Designing an antibody Fv against bacterial cytochrome B5

Target, bacterial cytochrome B5: MKVFTKEELSKHNGKNNVLAYIAYKGKVYDVSQSFLWRRGSHQVLHEAGKDLTRELEEAPHGPELLERVPIIGILEPD

Starting Fv, with the heavy chain (HC) and light chain (LC) each numbered sequentially: VH: QVQLVQSGAEVAKPGTSVKLSCKASGYTSTINLTQWVKQRPGQGLEWIGTIDDENGNIGYAQKFQGKATLTADKSSKTVYMHLSSLASEDSAVYYCARHETIFRGTQLYWGQGTSVTVSS VL: DIVMTQSHLSMSTSLGDPVSITCKASQDVENFVAWYQQKPGQSPRRLIYSASRRDIGVPDRFTGSGAGTDFTFTISSVQAEDLAVYYCQQVYKSPDTFGGGTKLEIK

Predicted starting complex, target first:
Amino acid sequence: MKVFTKEELSKHNGKNNVLAYIAYKGKVYDVSQSFLWRRGSHQVLHEAGKDLTRELEEAPHGPELLERVPIIGILEPD
Amino acid sequence: QVQLVQSGAEVAKPGTSVKLSCKASGYTSTINLTQWVKQRPGQGLEWIGTIDDENGNIGYAQKFQGKATLTADKSSKTVYMHLSSLASEDSAVYYCARHETIFRGTQLYWGQGTSVTVSS
Amino acid sequence: DIVMTQSHLSMSTSLGDPVSITCKASQDVENFVAWYQQKPGQSPRRLIYSASRRDIGVPDRFTGSGAGTDFTFTISSVQAEDLAVYYCQQVYKSPDTFGGGTKLEIK
Repeated sequence: MKVFTKEELSKHNGKNNVLAYIAYKGKVYDVSQSFLWRRGSHQVLHEAGKDLTRELEEAPHGPELLERVPIIGILEPD
Repeated sequence: QVQLVQSGAEVAKPGTSVKLSCKASGYTSTINLTQWVKQRPGQGLEWIGTIDDENGNIGYAQKFQGKATLTADKSSKTVYMHLSSLASEDSAVYYCARHETIFRGTQLYWGQGTSVTVSS
Repeated sequence: DIVMTQSHLSMSTSLGDPVSITCKASQDVENFVAWYQQKPGQSPRRLIYSASRRDIGVPDRFTGSGAGTDFTFTISSVQAEDLAVYYCQQVYKSPDTFGGGTKLEIK
């Protein structure tokens, strides 16, 4: 299981053909193929490459967007 | 501190199955990722797979597809590995290891290992 | 699968001497390599992750370096308690494969 820094995570922002990753509660998820991030939530959670723990907890049904999304790593705490 | 306690040694006949357990105790974080590793006598380490006991996400090494089945009981903080169709090459020590996040970084905690002996 | 190759099955050293153990990946794994120590009869212990970062409580004499395909684990001054088998592991791409191990022995 990969260990990411915030800097390493930020490189995976879904732009320029790179994969899109987000972090939630210390786990890193690959959201590149998730249609939920394309259909319902991209306006609120439009920036991959970030720790979105607060944003997902504050959004209605936020954490449910990560159902069946692959876990690929761990985010190292600051 | 987290402690991982694995189930006791198993002696089994070829063609049967066993279910190994790995229980976390003490303080645990939200990571809840447990990996399993095989070590045959006098041999190196083999990665079997990883389970997230929070959401049931599982990844296996191809070699262990159909041989090992990982499950979790979130309420008891216990992860299980079922080994099917046991053969002599399945005789090994099986370790669980758990990732935890603490204030100063991440740590990887290991169980004491469970010995499985397959004998005819 | 990514193959991790430790070219030396064993290495002999004297107490107080430096030792380096190498590991080669079959493809670019960036810095996603960990190093483990396993003493006789014990569970493995991770010493290094992300190629060069020490886990909490790991003494300063243990260091790691490398990126891409070539990785090195170094003990700057070998002590008696360092007698163990050392494994590299890539965590770049599942499955998270280990090297074959290098046994450190004292002359």

All structures and outcomes were computed, not measured, with each effect reflecting how a prediction model rated the interface.

1. The first candidate combined HC N57Q with LC N31H, and it ranked better than the starting design. In CDR-H2, HC N57 had hydrogen-bonded to the backbone of target V69 and rested against I71. Glutamine, one methylene longer, kept these contacts and also reached target P70 and the I71 backbone. In CDR-L1, histidine turned a glancing contact with target E8 into a hydrogen bond. Elsewhere, HC T30 met target K25, while HC T50 left target M1. Longer polar side chains plausibly helped at either site, and both changes were carried forward.

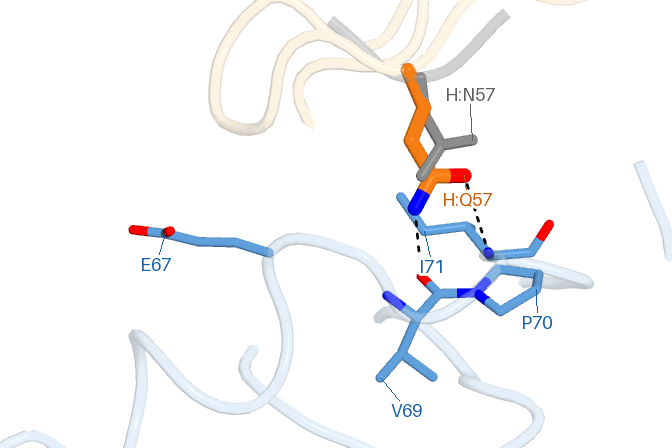
HC N57Q near target E67, V69, P70 and I71, with the old side chain in gray, the new one in orange and target residues in blue. Each close-up shows one of several predicted models, with close polar atoms joined by dashes; some don't hold up in repeat predictions, and the text doesn't count them.

2. HC F103R and HC R104M left predicted affinity about level with the best design so far. These CDR-H3 residues had only grazed the target's C-terminal end. The new arginine brushed target P77 and D78, and the methionine found no lasting partner. Such peripheral side chains probably contributed little, and neither change was kept.

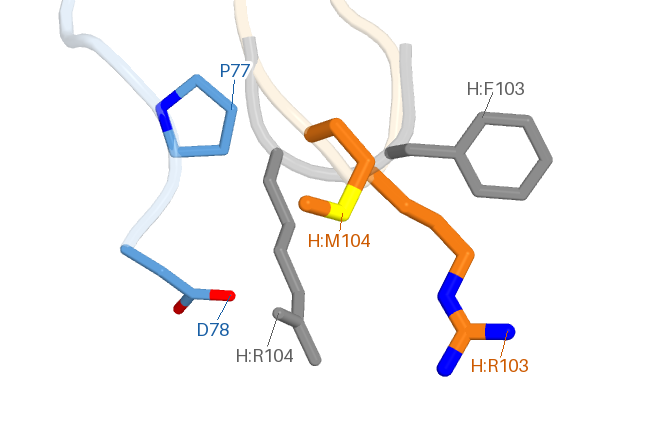
HC F103R and HC R104M beside target P77 and D78.

3. With HC N55K and HC G105W, the candidate ranked about the same as the best design so far. HC N55 had scarcely reached target Y29 and I71, whereas lysine lay against both and hydrogen-bonded to the backbone of target L66, E67 and V69. Tryptophan, like glycine, only skimmed target P77. Among other shifts, HC D53 gained a salt bridge to target K27, but HC I31 lost its hold on target K27 and I74. Gains and losses may have cancelled, and the changes were dropped.

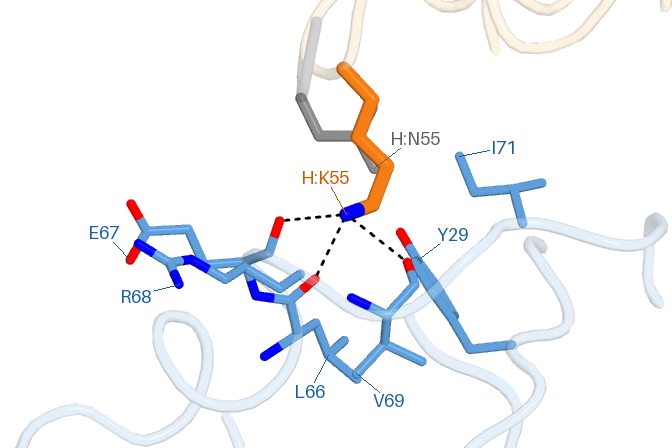
HC N55K with target Y29, L66, E67, V69 and I71.

4. Pairing HC D52T with LC V91I sharply decreased predicted affinity relative to the best design so far. HC D52 had formed a salt bridge with target K27 and contacted I71, while LC V91 in CDR-L3 had sat against target M1. The candidate could not be placed reliably on the target, so its contacts were unknown. Removing the charge opposite K27 or crowding M1 could each have been responsible.

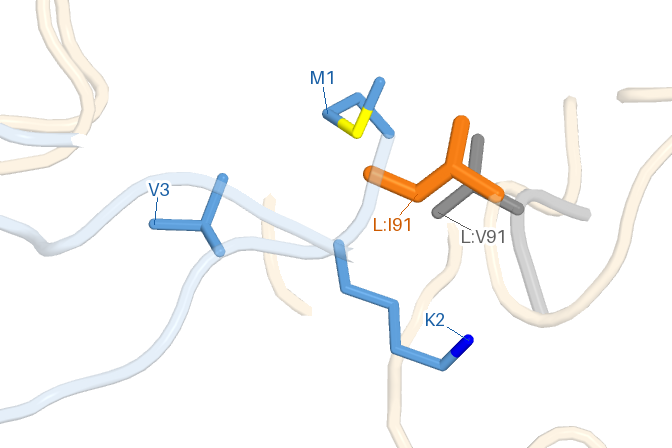
LC V91I laid onto the earlier design's pose, near target M1, K2 and V3.

5. HC D52W and LC V91W together ranked far worse than the best design so far. Again, no dependable binding geometry emerged. Tryptophan could not replace the aspartate's charge opposite target K27, and it was much bulkier than the valine beside target M1. Either mismatch might have sufficed, so this pair did not separate the two positions.

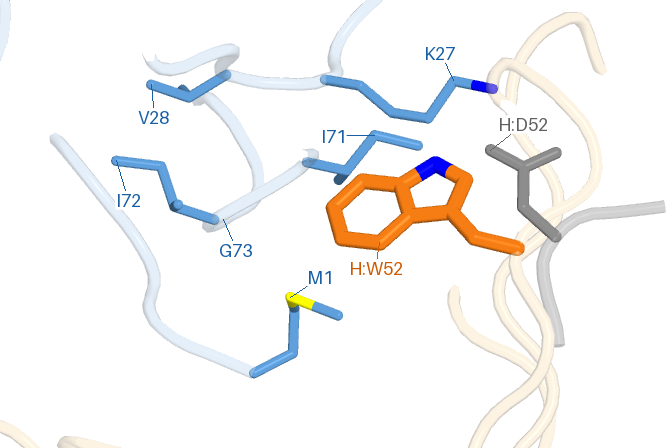
HC D52W laid onto the earlier design's pose, near target M1, K27 and I71.

6. LC Y92D with LC D96E was predicted to boost binding over the best design so far. In CDR-L3, LC Y92 had held target K2 through a backbone hydrogen bond. Aspartate preserved that bond, settled against the lysine and formed a salt bridge with it. Glutamate at LC 96 maintained the hydrogen bond to the target M1 backbone, and HC H99 gained contact with M1. Acidic groups plausibly suited this positively charged N-terminal segment, although the share of each change was unknown. Both were carried forward.

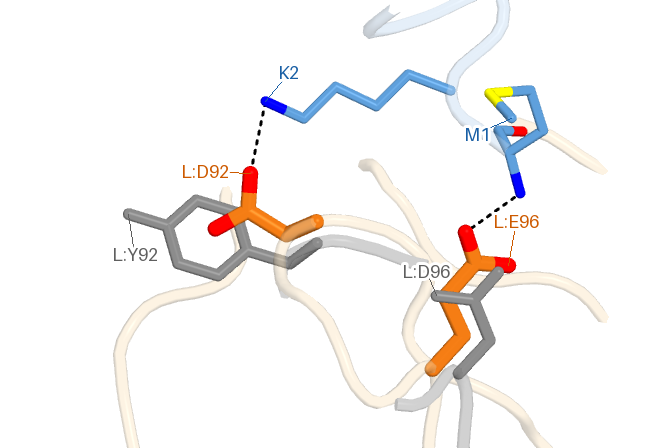
LC Y92D and LC D96E beside target M1 and K2.

7. After HC L33T and HC G105L, the modelled interaction was weaker than in the best design so far. HC L33 in CDR-H1 had spanned target M1, K27 and I74, but the smaller, more polar threonine reached only M1. Leucine at HC 105 hardly met target P77. HC I31, H99 and T101 also lost contacts, while HC N55 and T106 gained some. Poorer filling of a largely nonpolar patch was a likely cause, and the candidate was set aside.

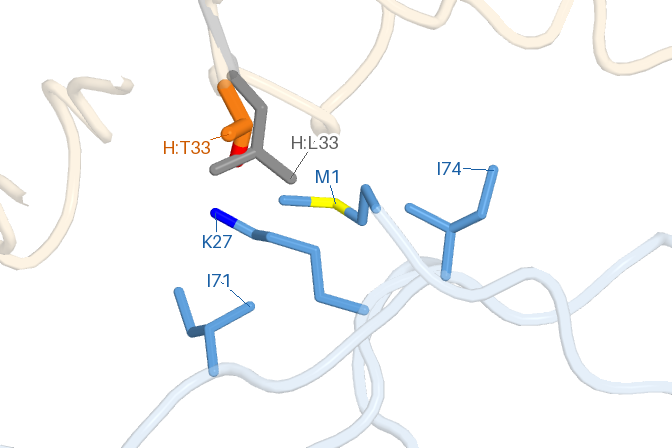
HC L33T among target M1, K27, I71 and I74.

8. The candidate bearing LC F32Y and LC E96K was a poorer predicted binder than the best design so far. Tyrosine in CDR-L1 lay against target K2 just as phenylalanine had. Lysine at LC 96, however, lost the hydrogen bond to the target M1 backbone and made no stable contact instead. The charge reversal seemed the likelier cause, since a positive side chain would be unwelcome near a free amino terminus.

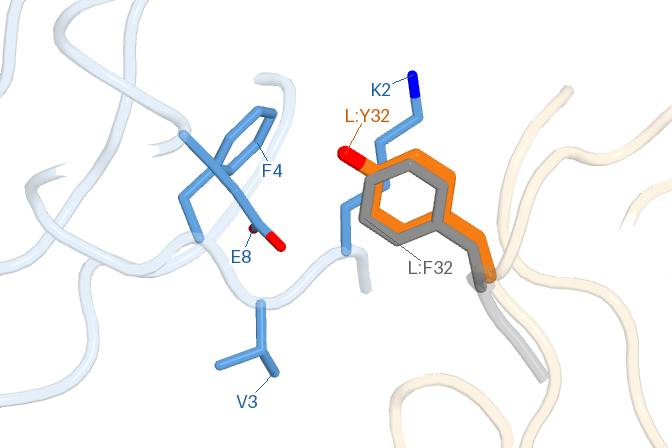
LC F32Y with target K2, V3, F4 and E8.

9. HC T30E and LC F32V were predicted to diminish binding compared with the best design so far. At HC 30, glutamate stayed against target K25 but exchanged a hydrogen bond to its backbone for a salt bridge. Valine still touched target K2, yet that lysine lost its packing and salt bridge with LC D92 and paired with LC E30. The aromatic ring may have helped position K2, or the bond to the K25 backbone may have mattered. New salt bridges were not enough to retain this candidate.

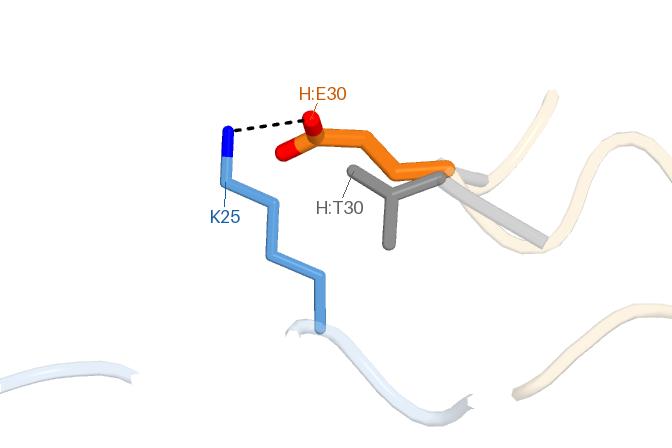
HC T30E next to target K25.

10. Combining HC L33F with LC V91Y made the modelled interaction far weaker than that of the best design so far. Both original residues had contacted target M1, and HC L33 had also met target K27 and I74. The new complex was too uncertain for its contacts to be read. Aromatic rings may have overfilled the space around the methionine.

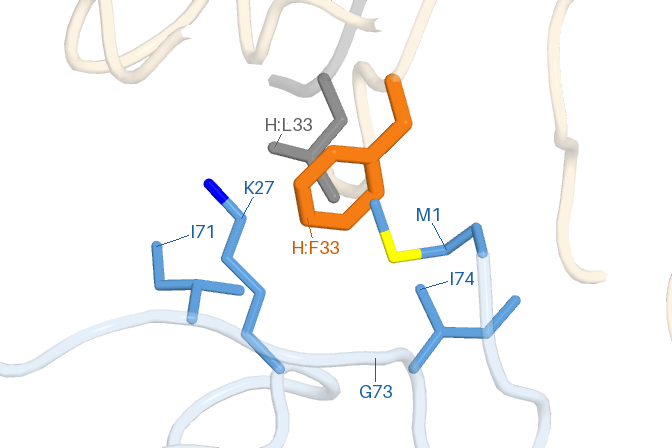
HC L33F with target M1, K27, I71, G73 and I74.

11. HC N55I plus LC V91Q ranked worse than the best design so far. Isoleucine turned a marginal position into one that leaned on target Y29 and E67, and glutamine remained against target M1. HC D52 gained packing with target K27, while HC I31 lost target I74. A polar amide probably suited the methionine less well than valine had, though a cost from the isoleucine could not be excluded.

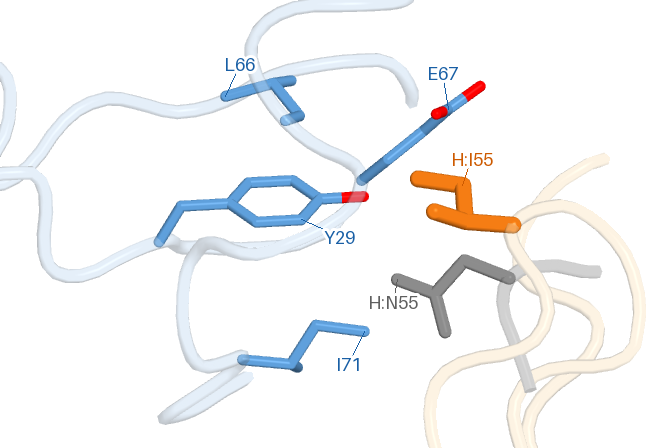
HC N55I near target Y29, L66, E67 and I71.

12. With HC G105L and LC F32Q, predicted affinity fell far below that of the best design so far. Leucine remained at the fringe, near target P77. Glutamine kept the contact with target K2 and added a hydrogen bond to the V3 backbone. Despite some new packing elsewhere, LC H31 lost its hydrogen bond to target E8, HC I31 lost its bond to target K27, and HC T101 left target P77. These scattered losses suggested a shift across the interface, which either change could have caused.

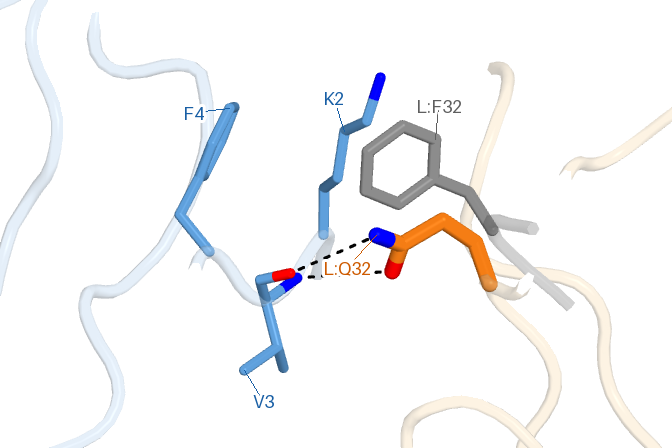
LC F32Q beside target K2, V3 and F4.

13. LC H31Q and LC D92E produced no clear difference in rank from the best design so far. Glutamine took over histidine's hydrogen bond to target E8. Glutamate kept the backbone hydrogen bond and packing with target K2, but not the salt bridge. That bridge therefore appeared dispensable here, a reason not to credit it alone for candidate 6. Neither change was adopted.

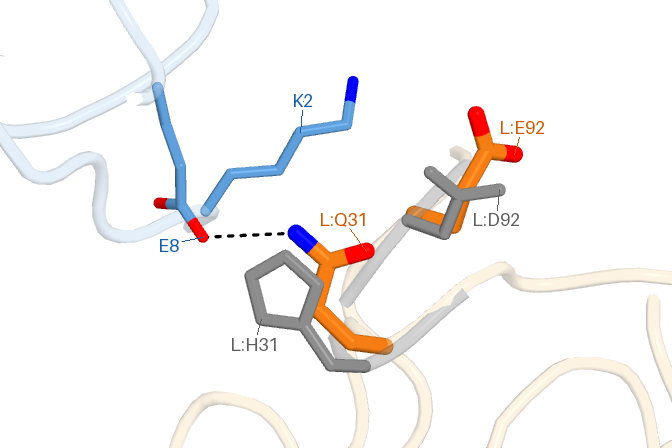
LC D92E and LC H31Q with target K2 and E8.

14. LC V91A together with LC E96F gave a poorer predicted binder than the best design so far. Alanine still touched target M1, and its backbone gained a hydrogen bond to that of target K2. Phenylalanine rested on M1 but could not reproduce glutamate's hydrogen bond. HC I31, HC H99 and LC D92 all lost packing. As in candidate 8, removing the acid may have been costly, although shrinking the valine could also have loosened the fit.

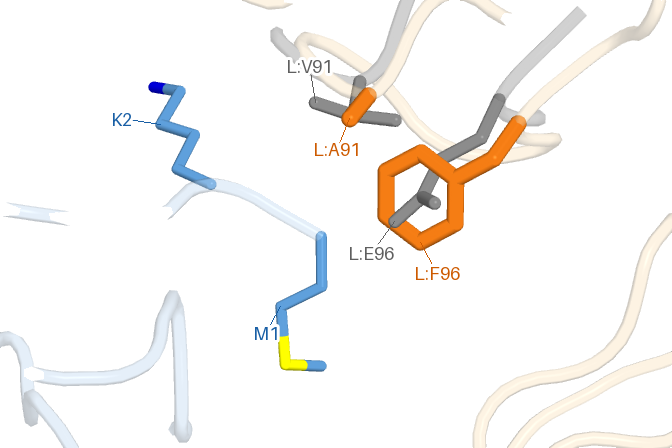
LC V91A and LC E96F around target M1 and K2.

15. HC I31N and LC F32W left the modelled interaction about as strong as in the best design so far. Asparagine retained target I74 but gave up G26 and the backbone hydrogen bond to K27. Tryptophan covered target K2 and extended to F4. Meanwhile, HC L33 moved from target I74 to I71, and LC D92 lost packing with K2. Either both changes were tolerated or their effects offset each other, and neither was kept.

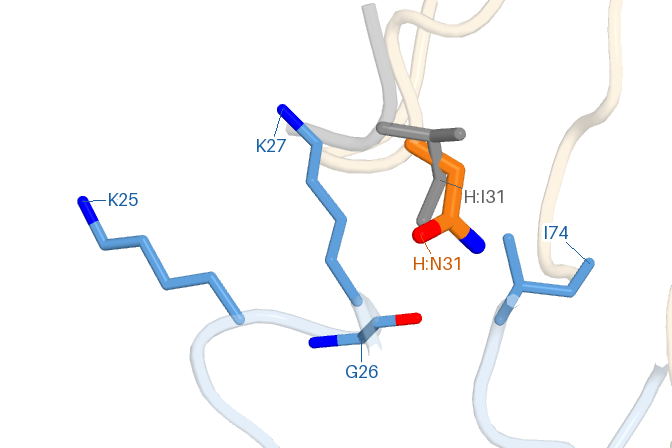
HC I31N near target K25, G26, K27 and I74.

16. The candidate with HC L33T and HC N55I ranked worse than the best design so far. Threonine again held target M1 while losing K27 and I74, and HC I31 lost its contacts with target G26 and K27. Isoleucine at HC 55 made firmer contact with target I71. The resemblance to candidate 7 supported a need for leucine's nonpolar reach, although HC N55I had also appeared in an earlier decline.

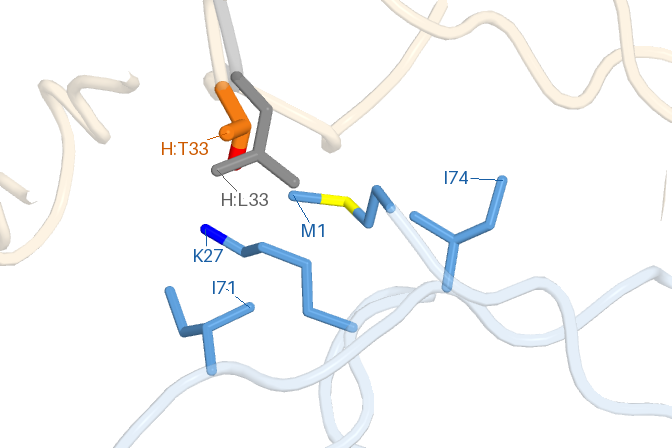
HC L33T beside target M1, K27, I71 and I74.

17. HC H99Y and HC T106V increased predicted affinity over the best design so far. In CDR-H3, tyrosine preserved histidine's packing with target M1 and I74 and added a hydrogen bond to the M1 backbone. HC T106 had only brushed the target, whereas valine, similar in shape but with a methyl replacing the hydroxyl, nestled against target V3, I74 and E76. LC Y49 and LC D92 lost packing with target E76 and K2, respectively. The added hydrogen bond, the nonpolar fit or both probably outweighed those losses, and both changes were kept.

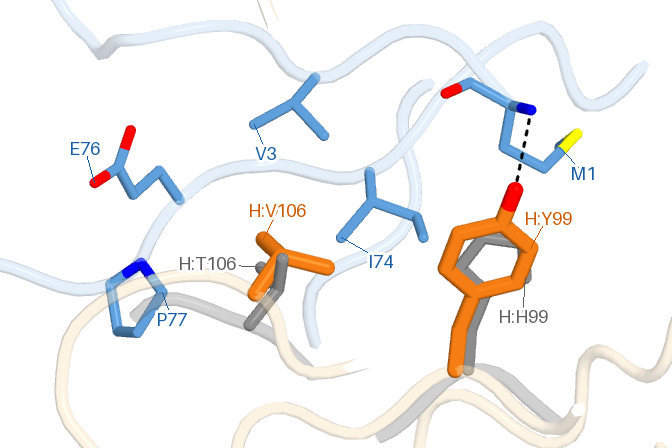
HC T106V and HC H99Y with target M1, V3, I74, E76 and P77.

Candidate 17 was the best design overall and ranked far better than the start, with a confidently predicted interface. It carried HC N57Q, H99Y and T106V, and LC N31H, Y92D and D96E.

Final design: VH: QVQLVQSGAEVAKPGTSVKLSCKASGYTSTINLTQWVKQRPGQGLEWIGTIDDENGQIGYAQKFQGKATLTADKSSKTVYMHLSSLASEDSAVYYCARYETIFRGVQLYWGQGTSVTVSS VL: DIVMTQSHLSMSTSLGDPVSITCKASQDVEHFVAWYQQKPGQSPRRLIYSASRRDIGVPDRFTGSGAGTDFTFTISSVQAEDLAVYYCQQVDKSPETFGGGTKLEIK

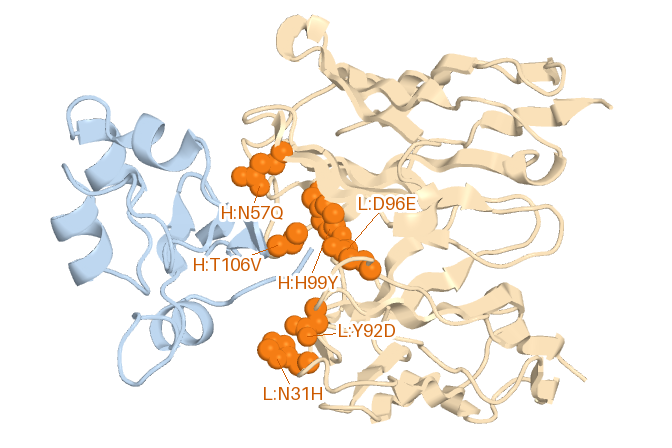
The whole final complex, with the target in pale blue, the binder in pale orange and side chains that differ from the start as orange spheres.

Because changes came in pairs, preferences at single positions remained inferences. The predictions favored a binder that enclosed target M1 with moderately sized aliphatic residues, leucine at HC 33 and valine at LC 91, while tyrosine at HC 99 and an acid at LC 96 hydrogen-bonded to its backbone. Beside target K2, they favored an aromatic ring at LC 32 and an acid at LC 92. Opposite target E8, either histidine or glutamine at LC 31 supplied a hydrogen bond.

On the neighboring surface, the favored design offered aspartate at HC 52 to target K27, glutamine at HC 57 to the backbone of target V69 and I71, and valine at HC 106 to the patch around target V3 and I74. HC T30, I31 and T101 and LC Y49 and R53 completed the interface, while HC 103 and 104 appeared tolerant of change.

The predictions argued against crowding target M1, replacing LC V91, shortening HC L33, removing the acids at HC 52 or LC 96, or losing the ring at LC 32. Isoleucine at HC 55 and leucine at HC 105 appeared only in poorer predicted binders. Overall, the favored candidates added contacts while preserving the fit around the target's N-terminus.